User: What surface does this 73-residue minibinder cover on its target, the nucleoside 2-deoxyribosyltransferase from the Parcubacteria group?

Target: MKIYLSYKFTGEKRTVLKTDLNAIIHTLEAADHTVFCAFQQEGLFQQHHYTAKQIIDSSLPHLRAADILLAYIKSNDKSEGMLLEIGYAYALKKPIYAAIRQGVATRYISTMANQVIRYKSLKQLQSQLSALSPLV

Starting binder: GDDDAELLSKLSPAQLRAFKPVMAREFQRFAAFVARARRTIPDPEELRAELREEFDNMEGRLDDAYDDIKAAQ

A model of the two together, with the target as the first chain:
Amino acid sequence: MKIYLSYKFTGEKRTVLKTDLNAIIHTLEAADHTVFCAFQQEGLFQQHHYTAKQIIDSSLPHLRAADILLAYIKSNDKSEGMLLEIGYAYALKKPIYAAIRQGVATRYISTMANQVIRYKSLKQLQSQLSALSPLV
Amino acid sequence: GDDDAELLSKLSPAQLRAFKPVMAREFQRFAAFVARARRTIPDPEELRAELREEFDNMEGRLDDAYDDIKAAQ
């Protein structure tokens, strides 16, 4: 599958986020998926002084082309970027998978998702993602 | 824990049948807002604030609808 990986950037420690996202991307690619994740393009965005609107506009064509949106959720905090991506995916009728850390209350995000993956650790999530298959 | 799954599990089948269309309408309303707002709100900080407010307002309306359906039992 082509997978659009959504994540919370604001308020996260960059080294932890980088480690998490690299592990998730590696697992998905090892299972023969392709992954778009805007975090991997951060250097390009900074070098060319991209505005937030330019980052969104450069990313949304990848979401339109993806087979699914995968939301990586590890805390209760709202991320406006993730809400925009989920809302846009929902409008496109793009399948939404939500990987939600055990104990995290998302209120209605889990109900918007077509599939919810609960996990206790990143390693357990990787195990579940290695078996990920298309809904369609 | 995960309060979304627990909230829905507390509804009877008839209550869940009543709540599902409300959820679908609200999610579609949010999705339409997102599609419009990304094109019409050029300031990124304003866009973030409007997204947060719209999602919070949707949550509040869904909470109210859930409570009304639960109370009608």

Advisor: It covers a helical face running from target Ala52 to Leu60 and from Glu80 to Ala91, along with loop residues Lys78 and Val104 to Met112, and Arg118 on a strand. The binder's second and third helices make most of the contacts, while its N-terminal end reaches the target loop around Tyr108. All structures and binding effects here are computed, and none is measured.

User: With that binder as the parent sequence, what do phenylalanine 19 to glutamine and glutamate 59 to proline do?

Advisor: They are expected to reduce affinity greatly. In the parent, Phe19 grazes target Tyr108, and Glu59 forms a salt bridge with target Lys78 while resting against Arg107 and Tyr108. The mutant cannot be placed reliably on the target. Proline may disrupt the third helix, though neither substitution is tested alone.

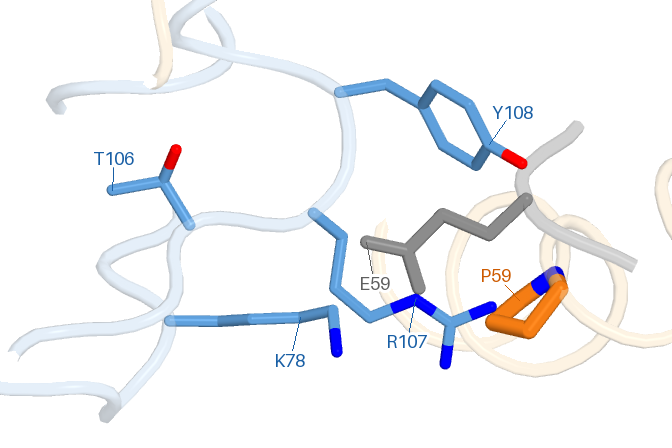
Glutamate 59 to proline, overlaid on the parent's pose near target Lys78, Arg107 and Tyr108, with the old side chain gray, the new orange and target residues blue. In every panel, a dashed line is a polar contact in that particular model; the text follows the consensus of the predictions, so the two can differ.

User: What about phenylalanine 30 to valine with alanine 31 to isoleucine?

Advisor: This pair is also expected to reduce affinity sharply. Binder Phe30 normally lies against target Leu83 and Gly87, and Ala31 against target Tyr90 and Ala91. No dependable binding arrangement emerges, perhaps because valine leaves a gap while isoleucine crowds the target helix.

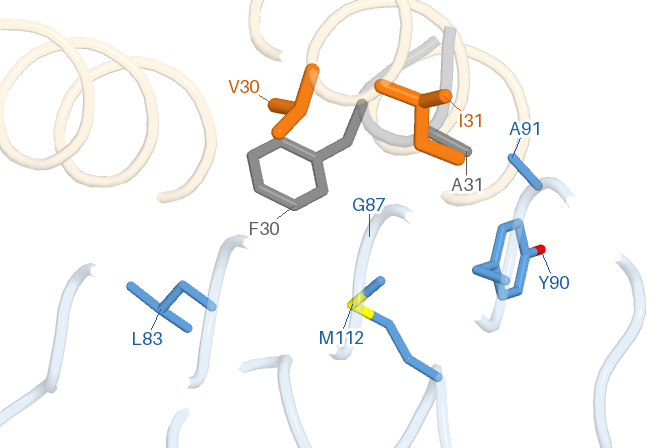
Phenylalanine 30 to valine and alanine 31 to isoleucine, near target Leu83, Gly87, Tyr90 and Ala91.

User: And aspartate 2 to glutamate with arginine 38 to tyrosine?

Advisor: This mutant is expected to enhance affinity and becomes the parent sequence. On the second helix, Arg38 pairs with target Asp57 and touches Leu60 and Tyr88. Tyr38 instead hydrogen-bonds to target Asp57 and lies against Lys53, Ile56 and Leu60, so a ring with a polar tip seems to suit this mixed patch. Glu2 gives up a salt bridge to target Arg118, while binder Leu7 gains contact with target Tyr108. The credit belongs to the pair.

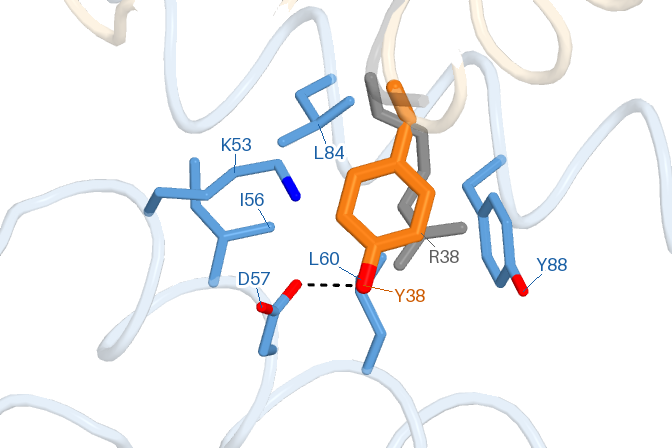
Arginine 38 to tyrosine, among target Lys53, Ile56, Asp57 and Leu60.

User: How do phenylalanine 27 to histidine and leucine 51 to phenylalanine fare?

Advisor: They are expected to reduce affinity substantially. On the second helix, Phe27 nestles among target Tyr90, Tyr108, Thr111 and Met112. His27 adds a hydrogen bond to Thr111 but loses Tyr108, plausibly a poor trade in a largely hydrophobic site. Binder position 51 still touches target Leu84, although its extra bulk could also matter.

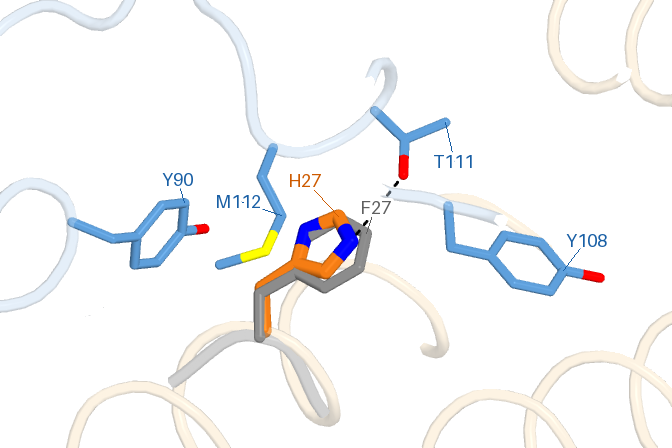
Phenylalanine 27 to histidine, beside target Tyr90, Tyr108, Thr111 and Met112.

User: What happens with glutamate 2 to tyrosine and phenylalanine 27 to valine?

Advisor: A large reduction in affinity is expected. Binder position 2 stays at the fringe, while Val27 loses target Tyr108. Since valine is nonpolar too, this suggests that the site needs reach as well as hydrophobicity.

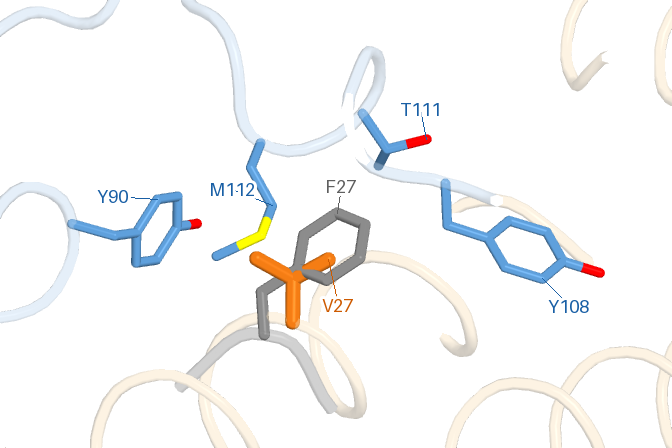
Phenylalanine 27 to valine, beside target Tyr90, Tyr108, Thr111 and Met112.

User: And alanine 31 to valine with leucine 62 to methionine?

Advisor: These are expected to reduce affinity severely. The parent's Ala31 meets target Tyr90 and Ala91, and its Leu62 meets target Tyr108, but the mutant has no trustworthy modelled complex. Both mutants with a branched residue at 31 behave this way, hinting at limited room, though each carries another substitution.

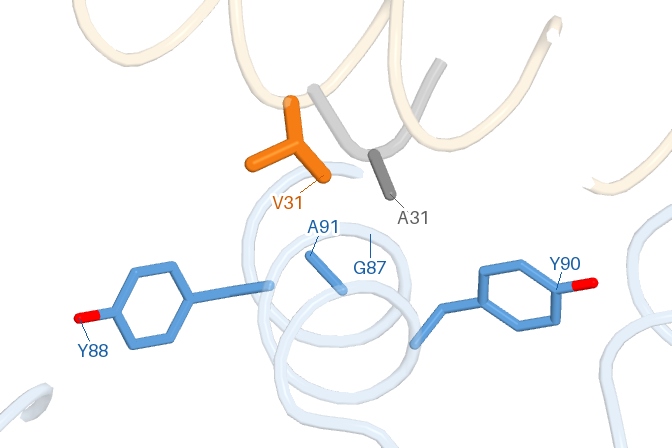
Alanine 31 to valine, facing target Gly87, Tyr88, Tyr90 and Ala91.

User: What of aspartate 3 to isoleucine and phenylalanine 55 to leucine?

Advisor: Together they are expected to reduce affinity greatly. On the third helix, Phe55 spans target Lys78, Leu83 and Ile109, whereas leucine reaches only Leu83. Binder Ile3 touches target Thr111 but surrenders aspartate's contact with Ala105 and salt bridge to Arg118. Either loss could contribute.

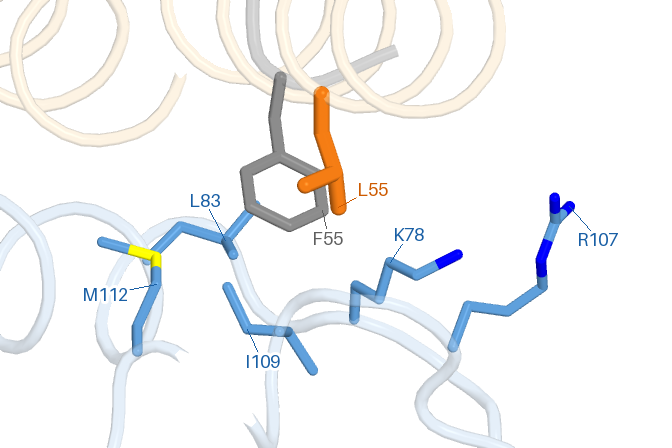
Phenylalanine 55 to leucine, near target Lys78, Leu83 and Ile109.

User: How about glutamate 2 to tyrosine with leucine 7 to methionine?

Advisor: Affinity is expected to stay about the same, so the parent sequence stands. Tyr2 sits more firmly on target Ala105 and Arg107, while Met7, in the first helix, keeps target Tyr108 but loses Arg107. These shifts may cancel or simply matter little.

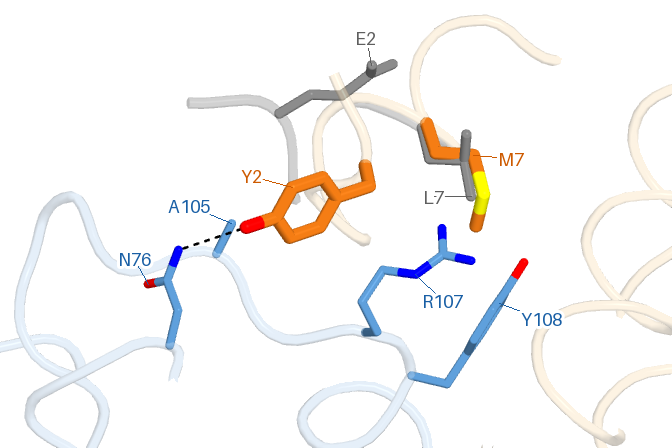
Glutamate 2 to tyrosine and leucine 7 to methionine near target Ala105, Arg107 and Tyr108, with the parent overlaid on the mutant's pose.

User: What do alanine 31 to glycine and leucine 51 to valine do?

Advisor: They are expected to enhance affinity, and both enter the parent sequence. Gly31 only brushes target Gly87 and Ala91, while Val51 touches target Leu83 as well as Leu84. Binder Phe30, Pro44 and Leu47 gain contacts with target Met112, Lys53 and Leu84, respectively. Glycine usually costs helix stability, but the smaller side chains may let the helices settle closer to the target.

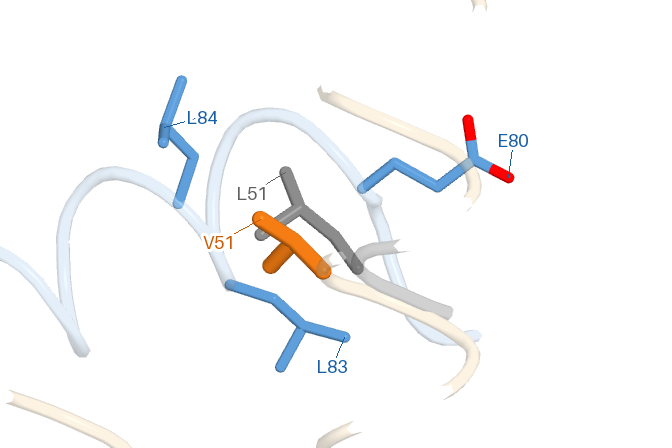
Leucine 51 to valine, near target Glu80, Leu83 and Leu84.

User: And aspartate 4 to tyrosine with aspartate 63 to glutamate?

Advisor: That combination is expected to reduce affinity. Binder Asp4 hydrogen-bonds to target Ser110 and Thr111 and to the backbone of Tyr108 and Thr111. Tyrosine exchanges this network for a bond to target Arg107, suggesting that a compact polar group fits the loop better. Binder Glu63 keeps the salt bridge to target Arg107 but loses the hydrogen bond to Tyr108.

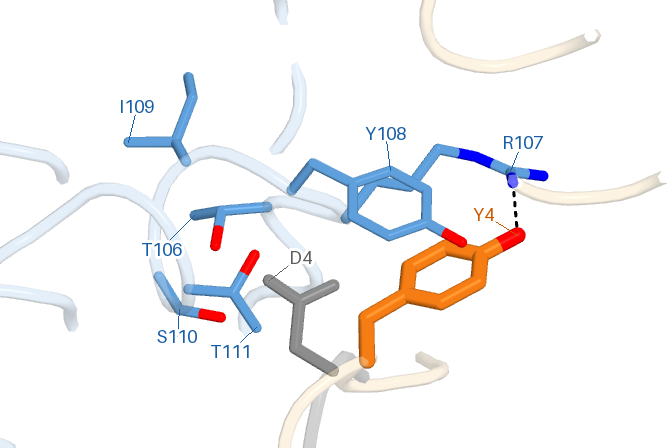
Aspartate 4 to tyrosine, beside target Thr106 through Thr111.

User: What follows from phenylalanine 55 to histidine and aspartate 56 to threonine?

Advisor: Reduced affinity is expected. His55 retains target Leu83 but loses Lys78 and Ile109, and Thr56 cannot replace aspartate's salt bridge to Lys78. Both substitutions withdraw from the same target lysine, so their effects are hard to separate.

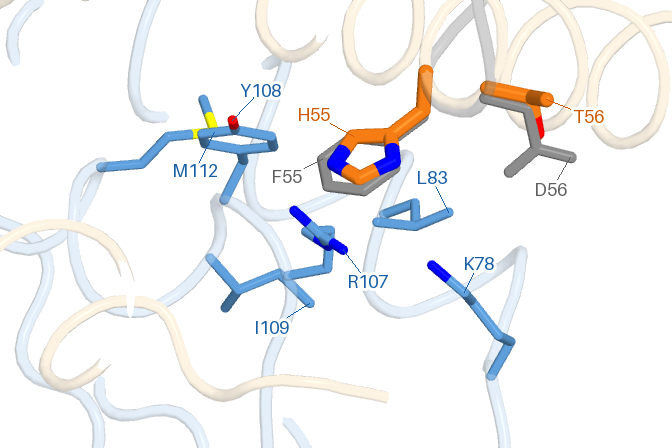
Phenylalanine 55 to histidine and aspartate 56 to threonine, near target Lys78, Leu83 and Ile109.

User: How do arginine 52 to glycine and aspartate 63 to tyrosine compare?

Advisor: They are expected to leave affinity essentially unchanged and are not kept. Gly52 removes a positive charge near target Lys78 and bonds to it through the backbone, but loses contact with Glu80. Tyr63 forfeits the salt bridge to target Arg107 and the hydrogen bond to Tyr108. Relief of repulsion may offset those losses.

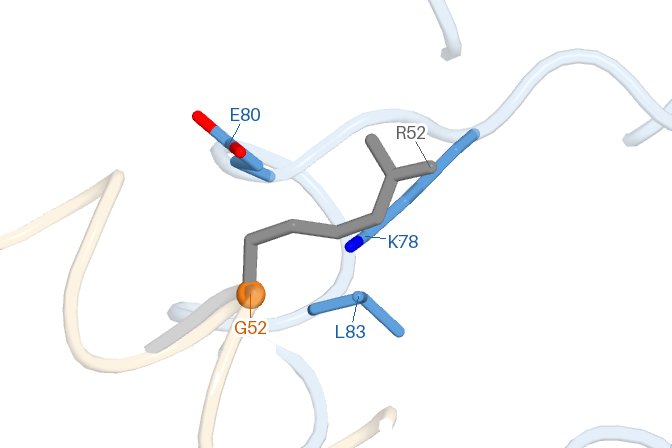
Arginine 52 to glycine, near target Lys78, Glu80 and Leu83.

User: What about alanine 32 to histidine with leucine 47 to phenylalanine?

Advisor: This mutant is expected to reduce affinity. Binder position 32 only skims target Ala91 either way, and Phe47 adds target Ile56 to the existing Leu84 contact. The contacts do not explain the decline.

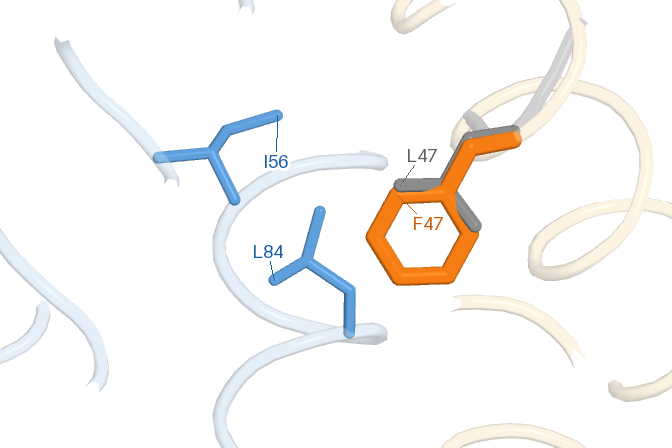
Leucine 47 to phenylalanine, beside target Ile56 and Leu84.

User: And glutamate 2 to isoleucine with phenylalanine 55 to isoleucine?

Advisor: They are expected to reduce affinity sharply. Ile2 remains peripheral, while Ile55 keeps target Leu83 and Ile109 but loses Lys78. Leucine and histidine lose that contact too, so the phenyl ring may be valuable for reaching the lysine's hydrocarbon stem.

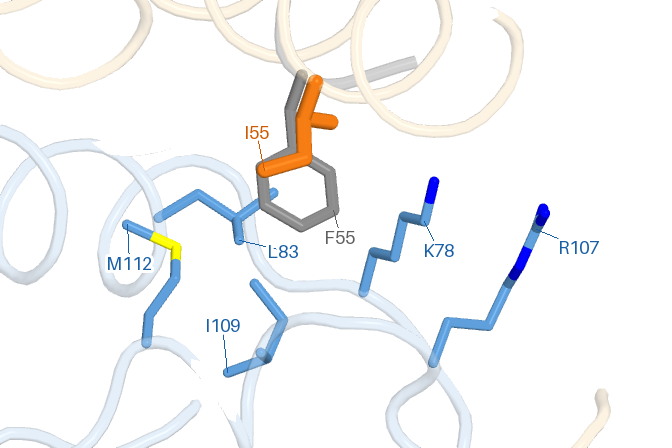
Phenylalanine 55 to isoleucine, near target Lys78, Leu83 and Ile109.

User: What happens with phenylalanine 27 to tryptophan and phenylalanine 30 to isoleucine?

Advisor: The pair is expected to reduce affinity. Trp27 hydrogen-bonds to target Thr111 but misses Tyr108, as histidine and valine do, suggesting that shape matters beyond size. Ile30 also loses target Leu83 and only grazes Gly87 and Met112.

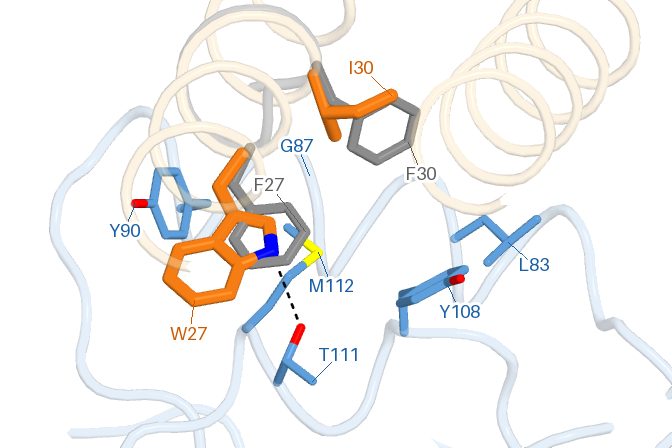
Phenylalanine 27 to tryptophan and phenylalanine 30 to isoleucine, near target Leu83, Tyr90, Tyr108 and Met112.

User: What about proline 44 to alanine with arginine 48 to leucine?

Advisor: These are expected to enhance affinity, and the mutant becomes the parent sequence. Early in the third helix, Ala44 preserves proline's contacts with target Ala52 and Lys53. Arg48 leans only on target Glu80, whereas Leu48 also reaches Ile56 and Leu84. Binder Tyr38 gains contact with target Lys53 and Tyr88, although Phe30 loses target Met112. Fuller hydrophobic coverage is a plausible reason, but alanine may contribute too.

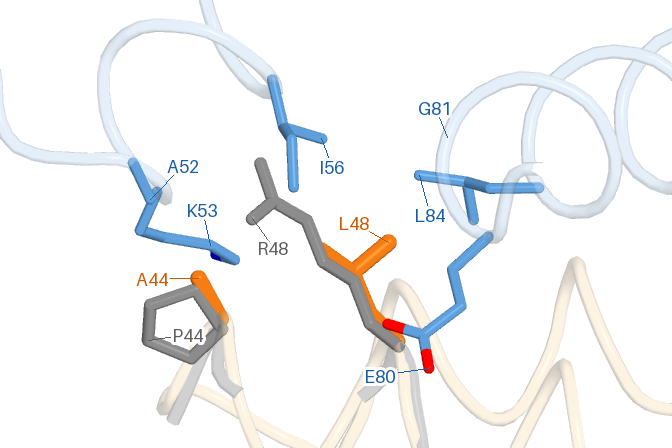
Proline 44 to alanine and arginine 48 to leucine, near target Ala52, Ile56, Glu80 and Leu84.

User: How do glutamate 2 to aspartate and aspartate 4 to asparagine fare?

Advisor: No appreciable change in affinity is expected, and the parent sequence stays. Asp2 only brushes target Ala105. Asn4 loses aspartate's bonds to the target backbone but still bonds to Ser110 and touches Thr111, while binder Glu59 gains a salt bridge to target Arg107. The full aspartate network therefore seems dispensable here.

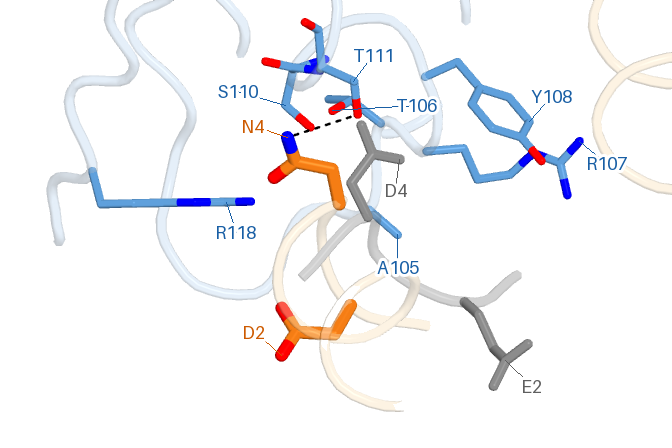
Glutamate 2 to aspartate and aspartate 4 to asparagine, near target Ala105, Arg107, Ser110 and Thr111.

User: And glutamate 2 to glutamine with isoleucine 41 to serine?

Advisor: Affinity is expected to hold steady, and neither is carried forward. Both occupy binder loops, with position 2 skimming the target around Ala105 and Arg107 and position 41 skimming target Lys53, before and after. Such light contacts probably contribute little.

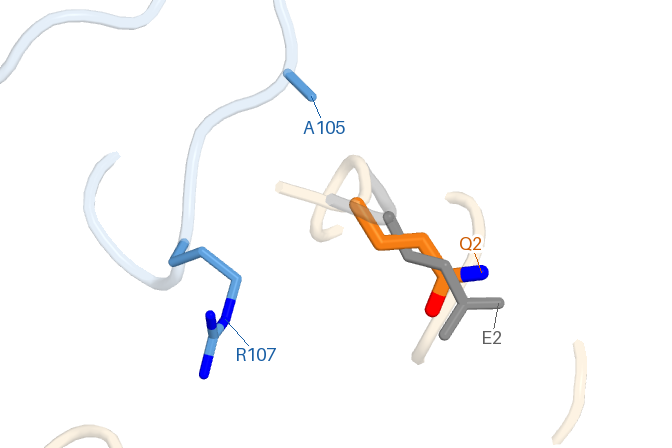
Glutamate 2 to glutamine, near target Ala105 and Arg107.

User: Which design is best overall, and what does this target want from a binder?

Advisor: The best combines aspartate 2 to glutamate, alanine 31 to glycine, arginine 38 to tyrosine, proline 44 to alanine, arginine 48 to leucine and leucine 51 to valine. Together these are expected to enhance affinity greatly over the start.

Final binder: GEDDAELLSKLSPAQLRAFKPVMAREFQRFGAFVARAYRTIPDAEELLAEVREEFDNMEGRLDDAYDDIKAAQ

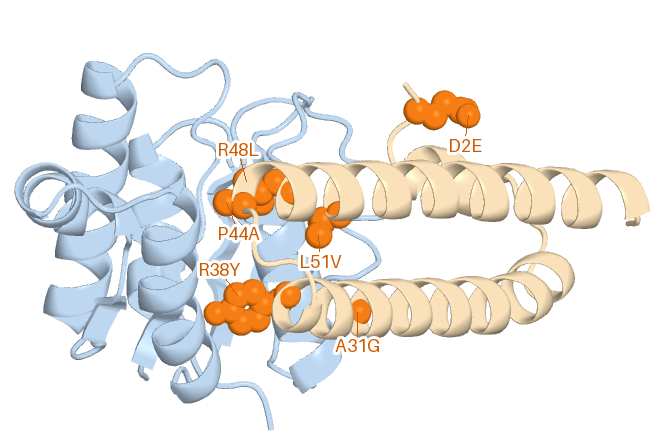
The final complex, with the target pale blue, the binder pale orange and side chains that differ from the start as orange spheres.

Because the substitutions come in pairs, preferences at single positions are inferences. The predictions favor a core of binder phenylalanines: Phe27 among target Tyr90, Tyr108 and Met112, Phe30 over target Leu83 and Gly87, and Phe55 across target Lys78, Leu83 and Ile109. Beside these, they favor a tiny residue at binder position 31, aliphatic side chains at 47, 48 and 51 around target Leu84, and a tyrosine at 38 that combines packing with a hydrogen bond to target Asp57.

At the rim, they favor a compact polar residue at binder position 4 for target Ser110. The best design also keeps acidic residues at 56, 59 and 63 facing target Lys78 and Arg107, while binder positions 2 and 41 appear tolerant. The predictions weigh against replacing the core phenylalanines, branching at 31, aromatic bulk at 4, 47 or 51, and proline in the middle of the third helix.